User: What is the target, and where is the site?

Expert: It is a PIN domain-containing protein from Sphingomonadales, possibly just one domain of it. The site spans several helices and an alanine-rich loop.

User: The target sequence is MIDAQFDSDILIDALNGVEAARGEIRRAGRKSISRVSWTEVMSAADPASVKAVEAFLGCFQVEEIGDAVARRAAALRAERKGLTLADAFVLATAQISGRILVTRNIKVFPASMPGIRVPYTL

The starting nanobody is QVQLQESGGGTVQPGGSLKLSCSAAPETDIDDYAMGWFRQAPGQEREFVAGILLFLGVTYYADSVKGRFTISRDNAMNAVYLQMNSVKAEDTAVYYCAAKESLIRTRSGRLEYYWGQGTQVTVSS

The predicted pose of the binder on its target:
Amino acid sequence: MIDAQFDSDILIDALNGVEAARGEIRRAGRKSISRVSWTEVMSAADPASVKAVEAFLGCFQVEEIGDAVARRAAALRAERKGLTLADAFVLATAQISGRILVTRNIKVFPASMPGIRVPYTL
Amino acid sequence: QVQLQESGGGTVQPGGSLKLSCSAAPETDIDDYAMGWFRQAPGQEREFVAGILLFLGVTYYADSVKGRFTISRDNAMNAVYLQMNSVKAEDTAVYYCAAKESLIRTRSGRLEYYWGQGTQVTVSS
Repeated sequence: MIDAQFDSDILIDALNGVEAARGEIRRAGRKSISRVSWTEVMSAADPASVKAVEAFLGCFQVEEIGDAVARRAAALRAERKGLTLADAFVLATAQISGRILVTRNIKVFPASMPGIRVPYTL
Repeated sequence: QVQLQESGGGTVQPGGSLKLSCSAAPETDIDDYAMGWFRQAPGQEREFVAGILLFLGVTYYADSVKGRFTISRDNAMNAVYLQMNSVKAEDTAVYYCAAKESLIRTRSGRLEYYWGQGTQVTVSS
């Protein structure tokens, strides 16, 4: 596994002290997150810990939503009517950047799906 | 139970340097925590100074100390340090080491720090 994109649930687990999540992040080569995942994690930060959470997120390359990602997300939503816009952007970001999406959200991203890694269950 | 012990406080002249240490008991692996330093001057609220997320080694600082203070760790000693350079009179305070398990707001609770006893730093001529 060379390059990985981490979904917000993995990031939140790591910030909550879940060792399995921390291990996944430490073992990754180049680490990335979508801007959507950045936003979700920042919105969950304890107010007293915002600087710490920003510093944590600064360890990841943040992938922005550009034209290619937006076009891919639109196609994904057209194919899956129940796929939220946020999840479409997350998946599209990983696909456009050629990264494995690391997540626990098996309801949306089953482990059998190409390009998905589900590293642990809670 | 996280138990933290600060040391290294004392009197230092303006412009001088001082290094504070915080050791955790052996049963506490500091890599599991967000570690940090806070300070409290008489009559004031405790304020954040510097922090480190040990599982990734990332550091962050209050604006008032950026460029002057450096937080670091020593895993062999299970300790974090605060190097205080170019100290000013307004740096006079009791300095507290702190550890926090979780940085994310939860539905059920407050996120609380574990605190050391504090070490006095006095900046005087």

Expert: No binder here has been made or tested; structures and outcomes alike are computed. Numbering is sequential along each chain, not an antibody scheme. Mutations are always the nanobody's, and each candidate is compared with the working design, the best so far.

User: CDR2's Leu56 touches target Ile25, Phe56 and Cys59. CDR3's Leu103 touches target Ser49 and Ala52, with a backbone hydrogen bond to Asp46. What does Leu56Phe/Leu103Asn do to the interaction?

Expert: It is predicted to loosen it greatly, leaving no reliable pose. Added bulk at 56 or lost hydrophobic contact at 103 could be responsible.

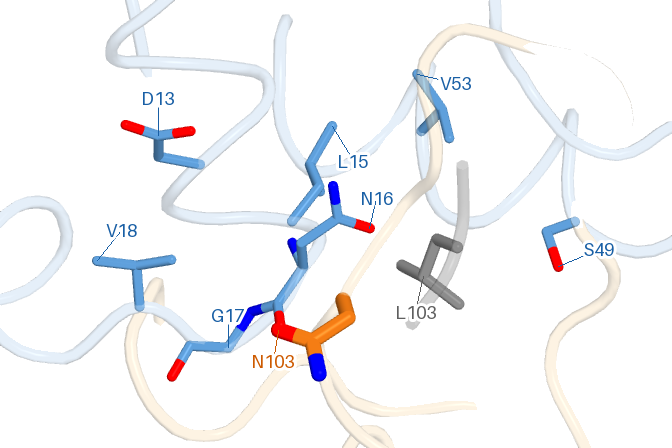
Leu103Asn, overlaid on the earlier pose near target Leu15, Ser49 and Val53, with the old side chain gray, the new orange and the target blue. Each close-up shows one of several predicted models, with close polar atoms joined by dashes; the text follows the consensus of the predictions, so the two can differ.

User: CDR2's Leu54 makes no lasting target contact. Should Leu54Val keep, gain or lose binding?

Expert: It is expected to gain, and becomes the working design. Valine makes no lasting contact either, and binder Leu56 loses target Cys59, so contacts don't explain the gain.

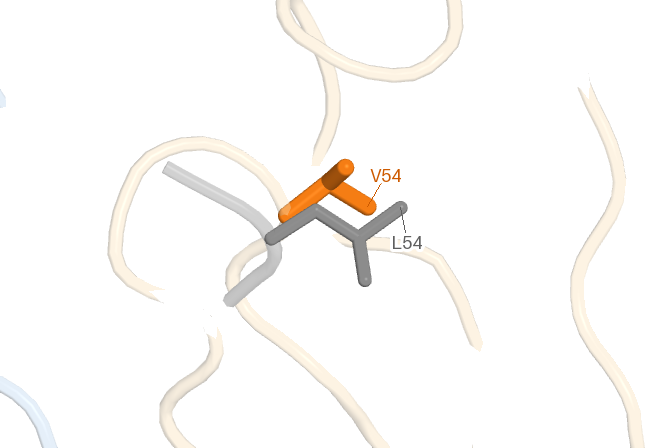
Leu54Val, with no target residue close enough to draw.

User: CDR2's Phe55 rests against target Arg22 and Phe56, and Leu103's backbone now also bonds to target Leu15. Does Phe55His/Leu103Tyr favour binding?

Expert: The prediction strongly disfavours it and finds no dependable pose. Both hydrophobic side chains become more polar, and either could be at fault.

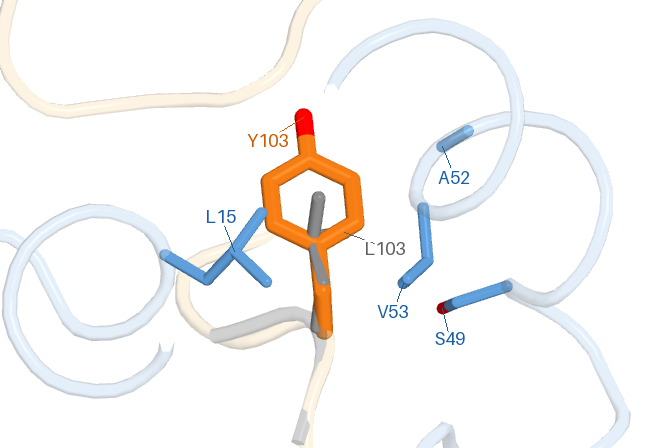
Leu103Tyr near target Leu15, Ser49, Ala52 and Val53.

User: CDR2's Tyr60 lies on target Lys51, Ala52 and Ala55. Characterise Tyr60His.

Expert: Neutral: predicted binding is about the same, so tyrosine stays. Histidine keeps Lys51 and Ala52, suggesting a smaller ring suffices. Binder Arg107 gains a salt bridge to target Asp13, while Leu103 loses Ala52.

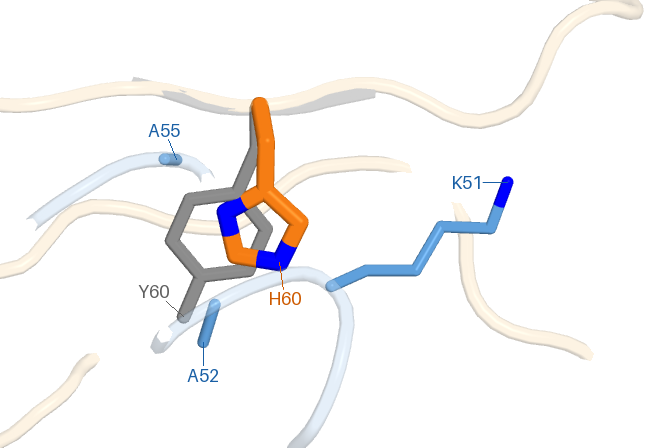
Tyr60His beside target Lys51, Ala52 and Ala55.

User: Now Leu103Phe alone, where leucine touches target Ser49 and Ala52. Keep, cut or indifferent?

Expert: Cut; modelled binding worsens sharply. Phenylalanine retains both contacts and presses on target Leu15, but loses the backbone bond to it. The ring may suit this space less well than a branched chain.

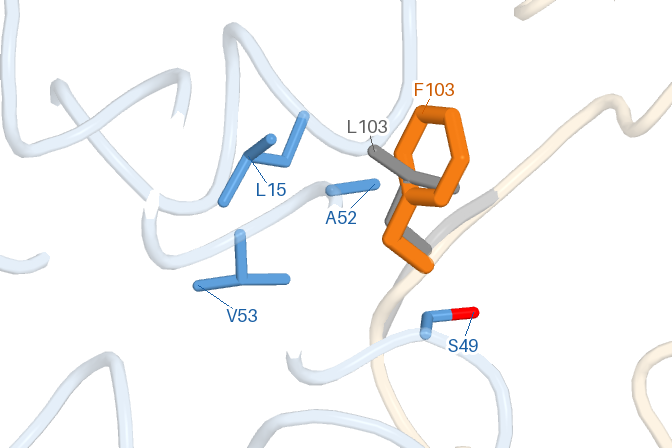
Leu103Phe among target Leu15, Ser49, Ala52 and Val53.

User: In CDR2, Leu53 touches target Phe56, and Val58 touches Ala55 and Cys59. Leu53Trp/Val58Trp would impair recognition: true?

Expert: True, and severely, in the prediction. No credible pose emerges; two tryptophans probably overcrowd this helix face.

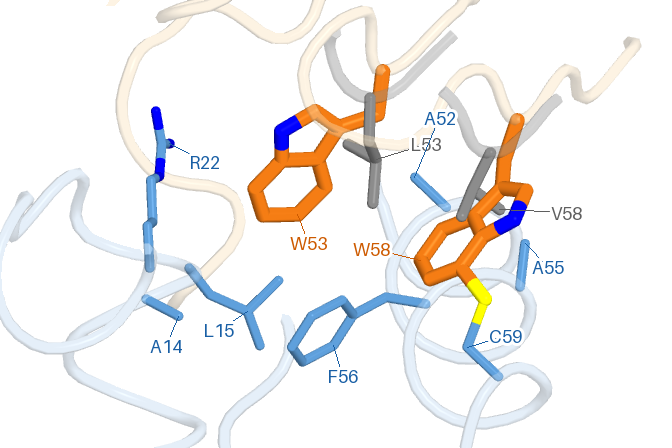
Leu53Trp/Val58Trp near target Ala52, Ala55, Phe56 and Cys59.

User: Beside Leu103 and its Ser49 and Ala52 contacts, Ile104 sits against target Ile12, Leu15 and Ala44. What does Leu103Phe/Ile104Glu do?

Expert: It greatly loosens the modelled interaction. Phenylalanine reaches target Leu15 and Val53; glutamate keeps Ile12 and bonds to Asn16, but leaves Leu15 and Ala44. A charge likely suits that hydrophobic patch poorly, though Leu103Phe alone is already costly.

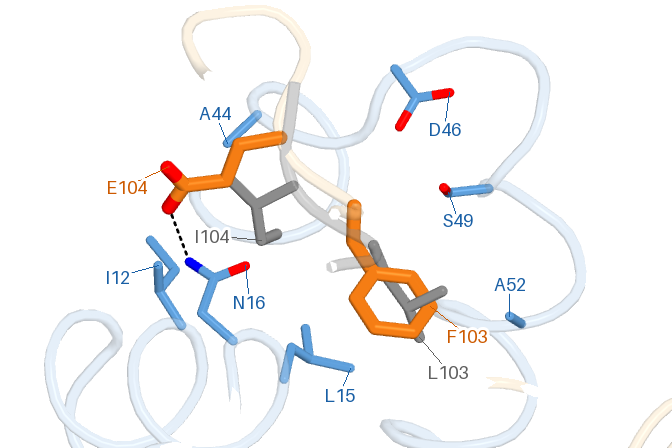
Leu103Phe/Ile104Glu near target Ile12, Leu15, Asn16 and Ala52.

User: Phe55 touches target Arg22 and Phe56; Ile104 touches Ile12, Leu15 and Ala44. Is Phe55Trp/Ile104Asn likely to keep, gain or lose binding?

Expert: It is predicted to lose binding. Tryptophan adds target Ala14, Ile25 and Arg26, but asparagine trades isoleucine's packing for a hydrogen bond to Asn16. That trade is the likelier cause.

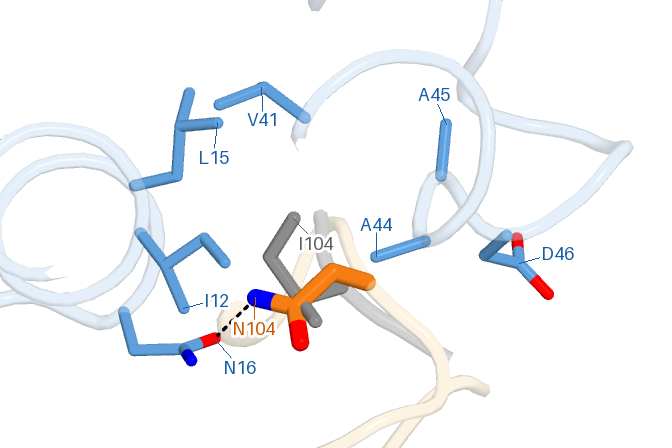
Ile104Asn near target Ile12, Leu15, Asn16 and Ala44.

User: Phe55 still touches target Arg22 and Phe56, and CDR3's Arg107 leans on Asn16. Does Phe55Trp/Arg107Ser favour binding or disfavour it?

Expert: The prediction favours it, making this the working design. Tryptophan again spreads onto target Ala14, Ile25 and Arg26, and serine hydrogen-bonds to Asn16, although binder Ser102 and Leu103 lose their bonds to Asn16 and Leu15. The broader ring plausibly helps, but neither mutation is isolated.

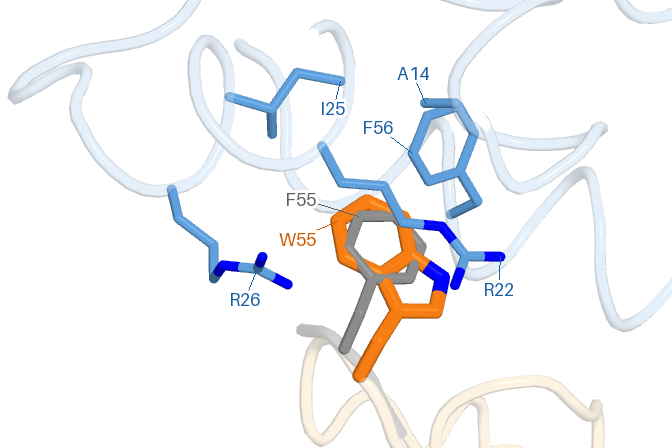
Phe55Trp against target Ala14, Arg22, Ile25, Arg26 and Phe56.

User: Val58 touches target Ala55 and Cys59; Leu103 touches Ser49 and Ala52. Characterise Val58Ile/Leu103Tyr.

Expert: Very unfavourable for predicted binding. Isoleucine loses Ala55, tyrosine adds target Leu15, and binder Trp55 slips off Ile25 and Arg26. The extra bulk may shift the nanobody.

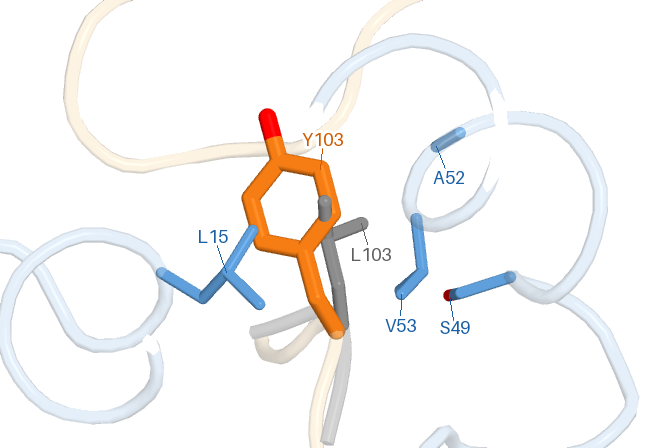
Leu103Tyr beside target Leu15, Ser49, Ala52 and Val53.

User: Trp55 covers target Ala14, Arg22, Ile25, Arg26 and Phe56, and CDR3's Lys100 forms a salt bridge with Asp46. Your call on Trp55Phe/Lys100Gln?

Expert: Cut; computed binding worsens. Phenylalanine retains only Arg22 and Phe56, glutamine makes no lasting contact, and Leu103's backbone bond to Asp46 disappears. Lost surface and lost charge pairing could both matter.

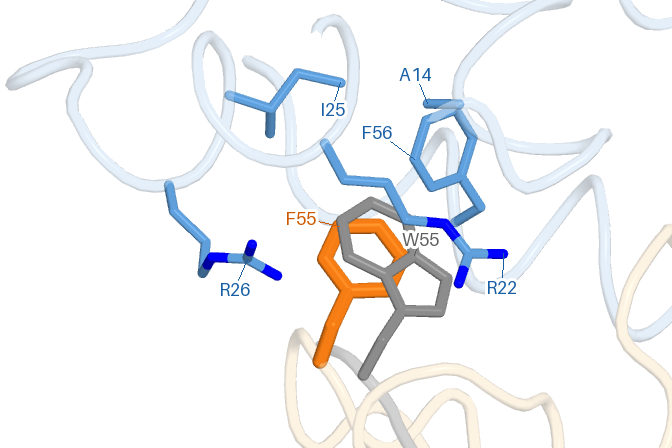
Trp55Phe near target Arg22, Ile25, Arg26 and Phe56.

User: Leu103 remains on target Ser49 and Ala52. Leu103Tyr alone would impair recognition: true?

Expert: True; predicted recognition falls steeply. Tyrosine adds target Leu15 and Val53, but binder Trp55 loses its packing on Ile25 and Arg26, and Leu56 loses Cys59. The ring seems to disturb CDR2's seating.

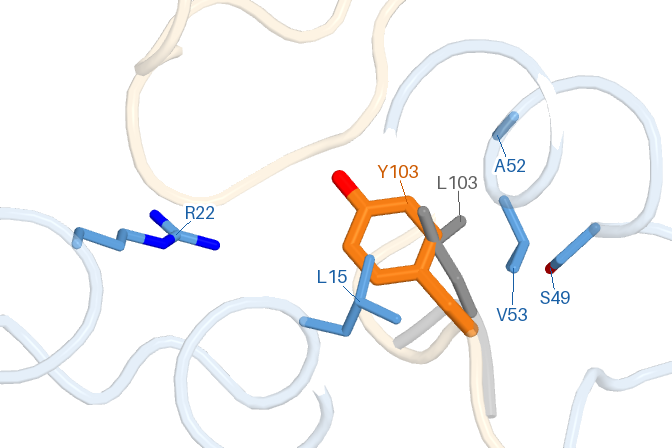
Leu103Tyr near target Leu15, Arg22, Ala52 and Val53.

User: In CDR3, Glu101 has no lasting target contact, and Leu111 touches target Asp46. What does Glu101Gln/Leu111Asn do?

Expert: It tightens the predicted interaction and becomes the working design. Asparagine hydrogen-bonds to Asp46, while glutamine grazes target Leu15, Asn16, Gly17 and Arg22. Binder Lys100 gains a bond to Ser49, and Ser102 replaces Ser107 in bonding to Asn16. An amide probably suits aspartate better than leucine does, though either mutation could contribute.

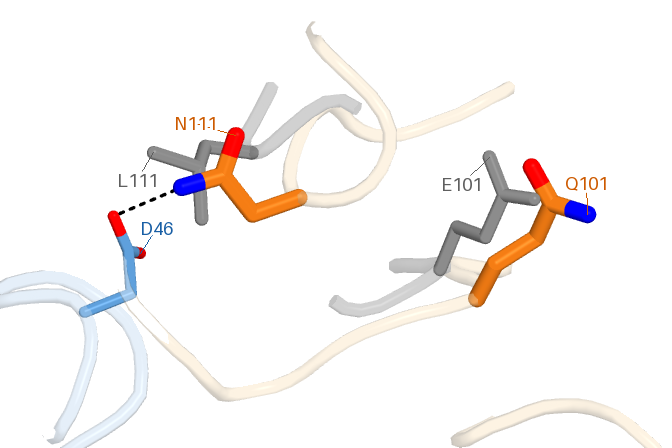
Glu101Gln/Leu111Asn with target Asp46.

User: Leu53 touches target Phe56, and CDR3's Arg110 hydrogen-bonds to target Asn16's backbone and side chain. Should Leu53Trp/Arg110Ser keep, gain or lose binding?

Expert: It is expected to lose heavily. Tryptophan keeps Phe56, adds target Leu15 and bonds to Ala52's backbone, but Leu103 loses its packing on Leu15, and serine makes no lasting contact. Crowding or the missing Asn16 bonds could explain it.

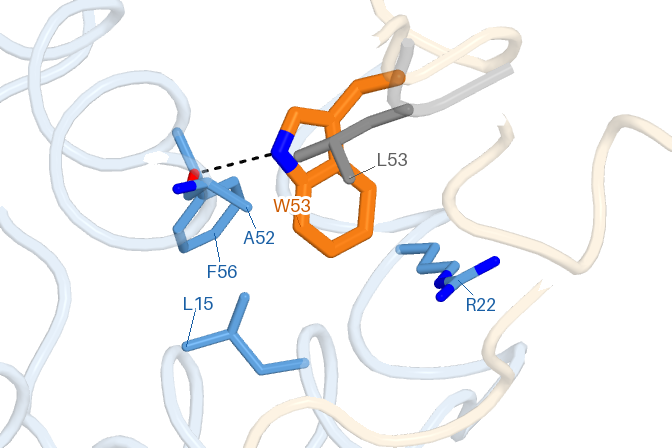
Leu53Trp near target Leu15, Arg22, Ala52 and Phe56.

User: CDR1's Asp32 just brushes target Arg22. Does Asp32Glu favour binding or disfavour it?

Expert: Neither, by the prediction, so aspartate stays. Glutamate also only skims Arg22, so its extra length apparently adds little.

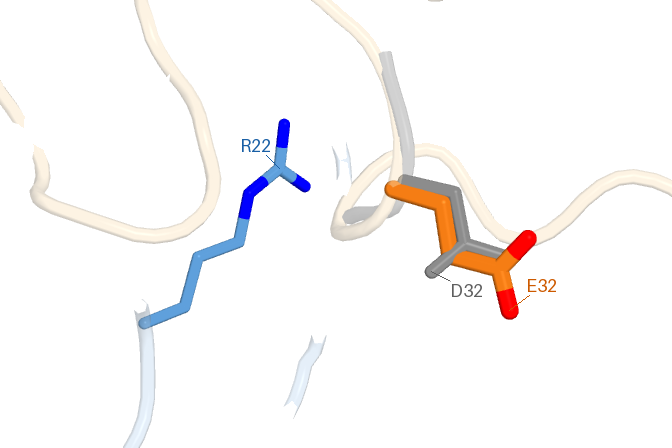
Asp32Glu beside target Arg22.

User: Tyr60 touches target Lys51, Ala52 and Ala55; Leu103 touches Leu15, Ser49 and Ala52. Characterise Tyr60Gln/Leu103Glu.

Expert: Strongly unfavourable for modelled binding, with no trustworthy pose. Burying a charge at 103 is a likely cause, though losing the ring at 60 may contribute.

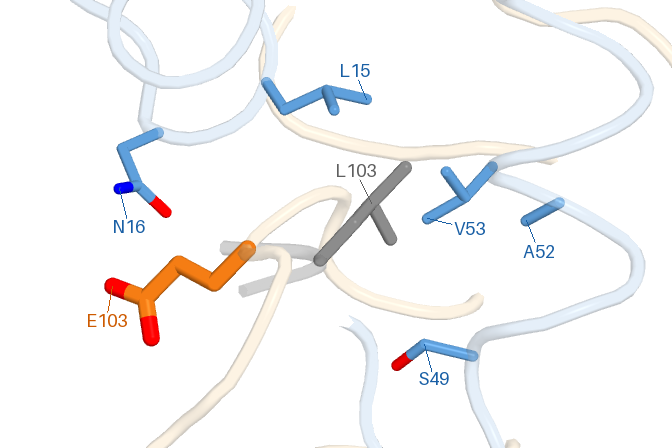
Leu103Glu near target Leu15, Ser49, Ala52 and Val53.

User: Which design is best overall?

Expert: The one carrying Leu54Val/Phe55Trp/Glu101Gln/Arg107Ser/Leu111Asn, predicted to bind far better than the start, with a confidently modelled interface.

Its sequence is QVQLQESGGGTVQPGGSLKLSCSAAPETDIDDYAMGWFRQAPGQEREFVAGILVWLGVTYYADSVKGRFTISRDNAMNAVYLQMNSVKAEDTAVYYCAAKQSLIRTSSGRNEYYWGQGTQVTVSS

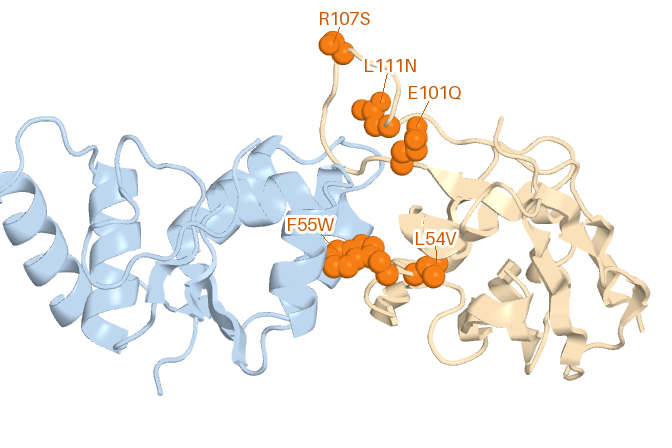
The final complex, target pale blue and nanobody pale orange, with mutated side chains as orange spheres.

User: What does this target want from a binder?

Expert: The predictions favour hydrophobic side chains of the right size on its helices. In CDR3, that means Leu103 against target Leu15, Ser49 and Ala52, and Ile104 against Ile12, Leu15 and Ala44. In CDR2, it means a broad Trp55 reaching target Arg22, Ile25 and Phe56, compact Leu53, Leu56 and Val58 around Phe56 and Cys59, and a ring at 60. Valine is preferred at 54, for unclear reasons.

Polar partners are favoured nearby: Lys100 and Asn111 for target Asp46, and Ser102 and Arg110 for Asn16, though none is tested alone.

Above all, the predictions argue against replacing Leu103: aromatic rings do badly there by themselves, as does every pair including a polar or charged replacement. On evidence from paired mutations only, avoid polar residues at 104 and extra bulk at 53, 56 and 58.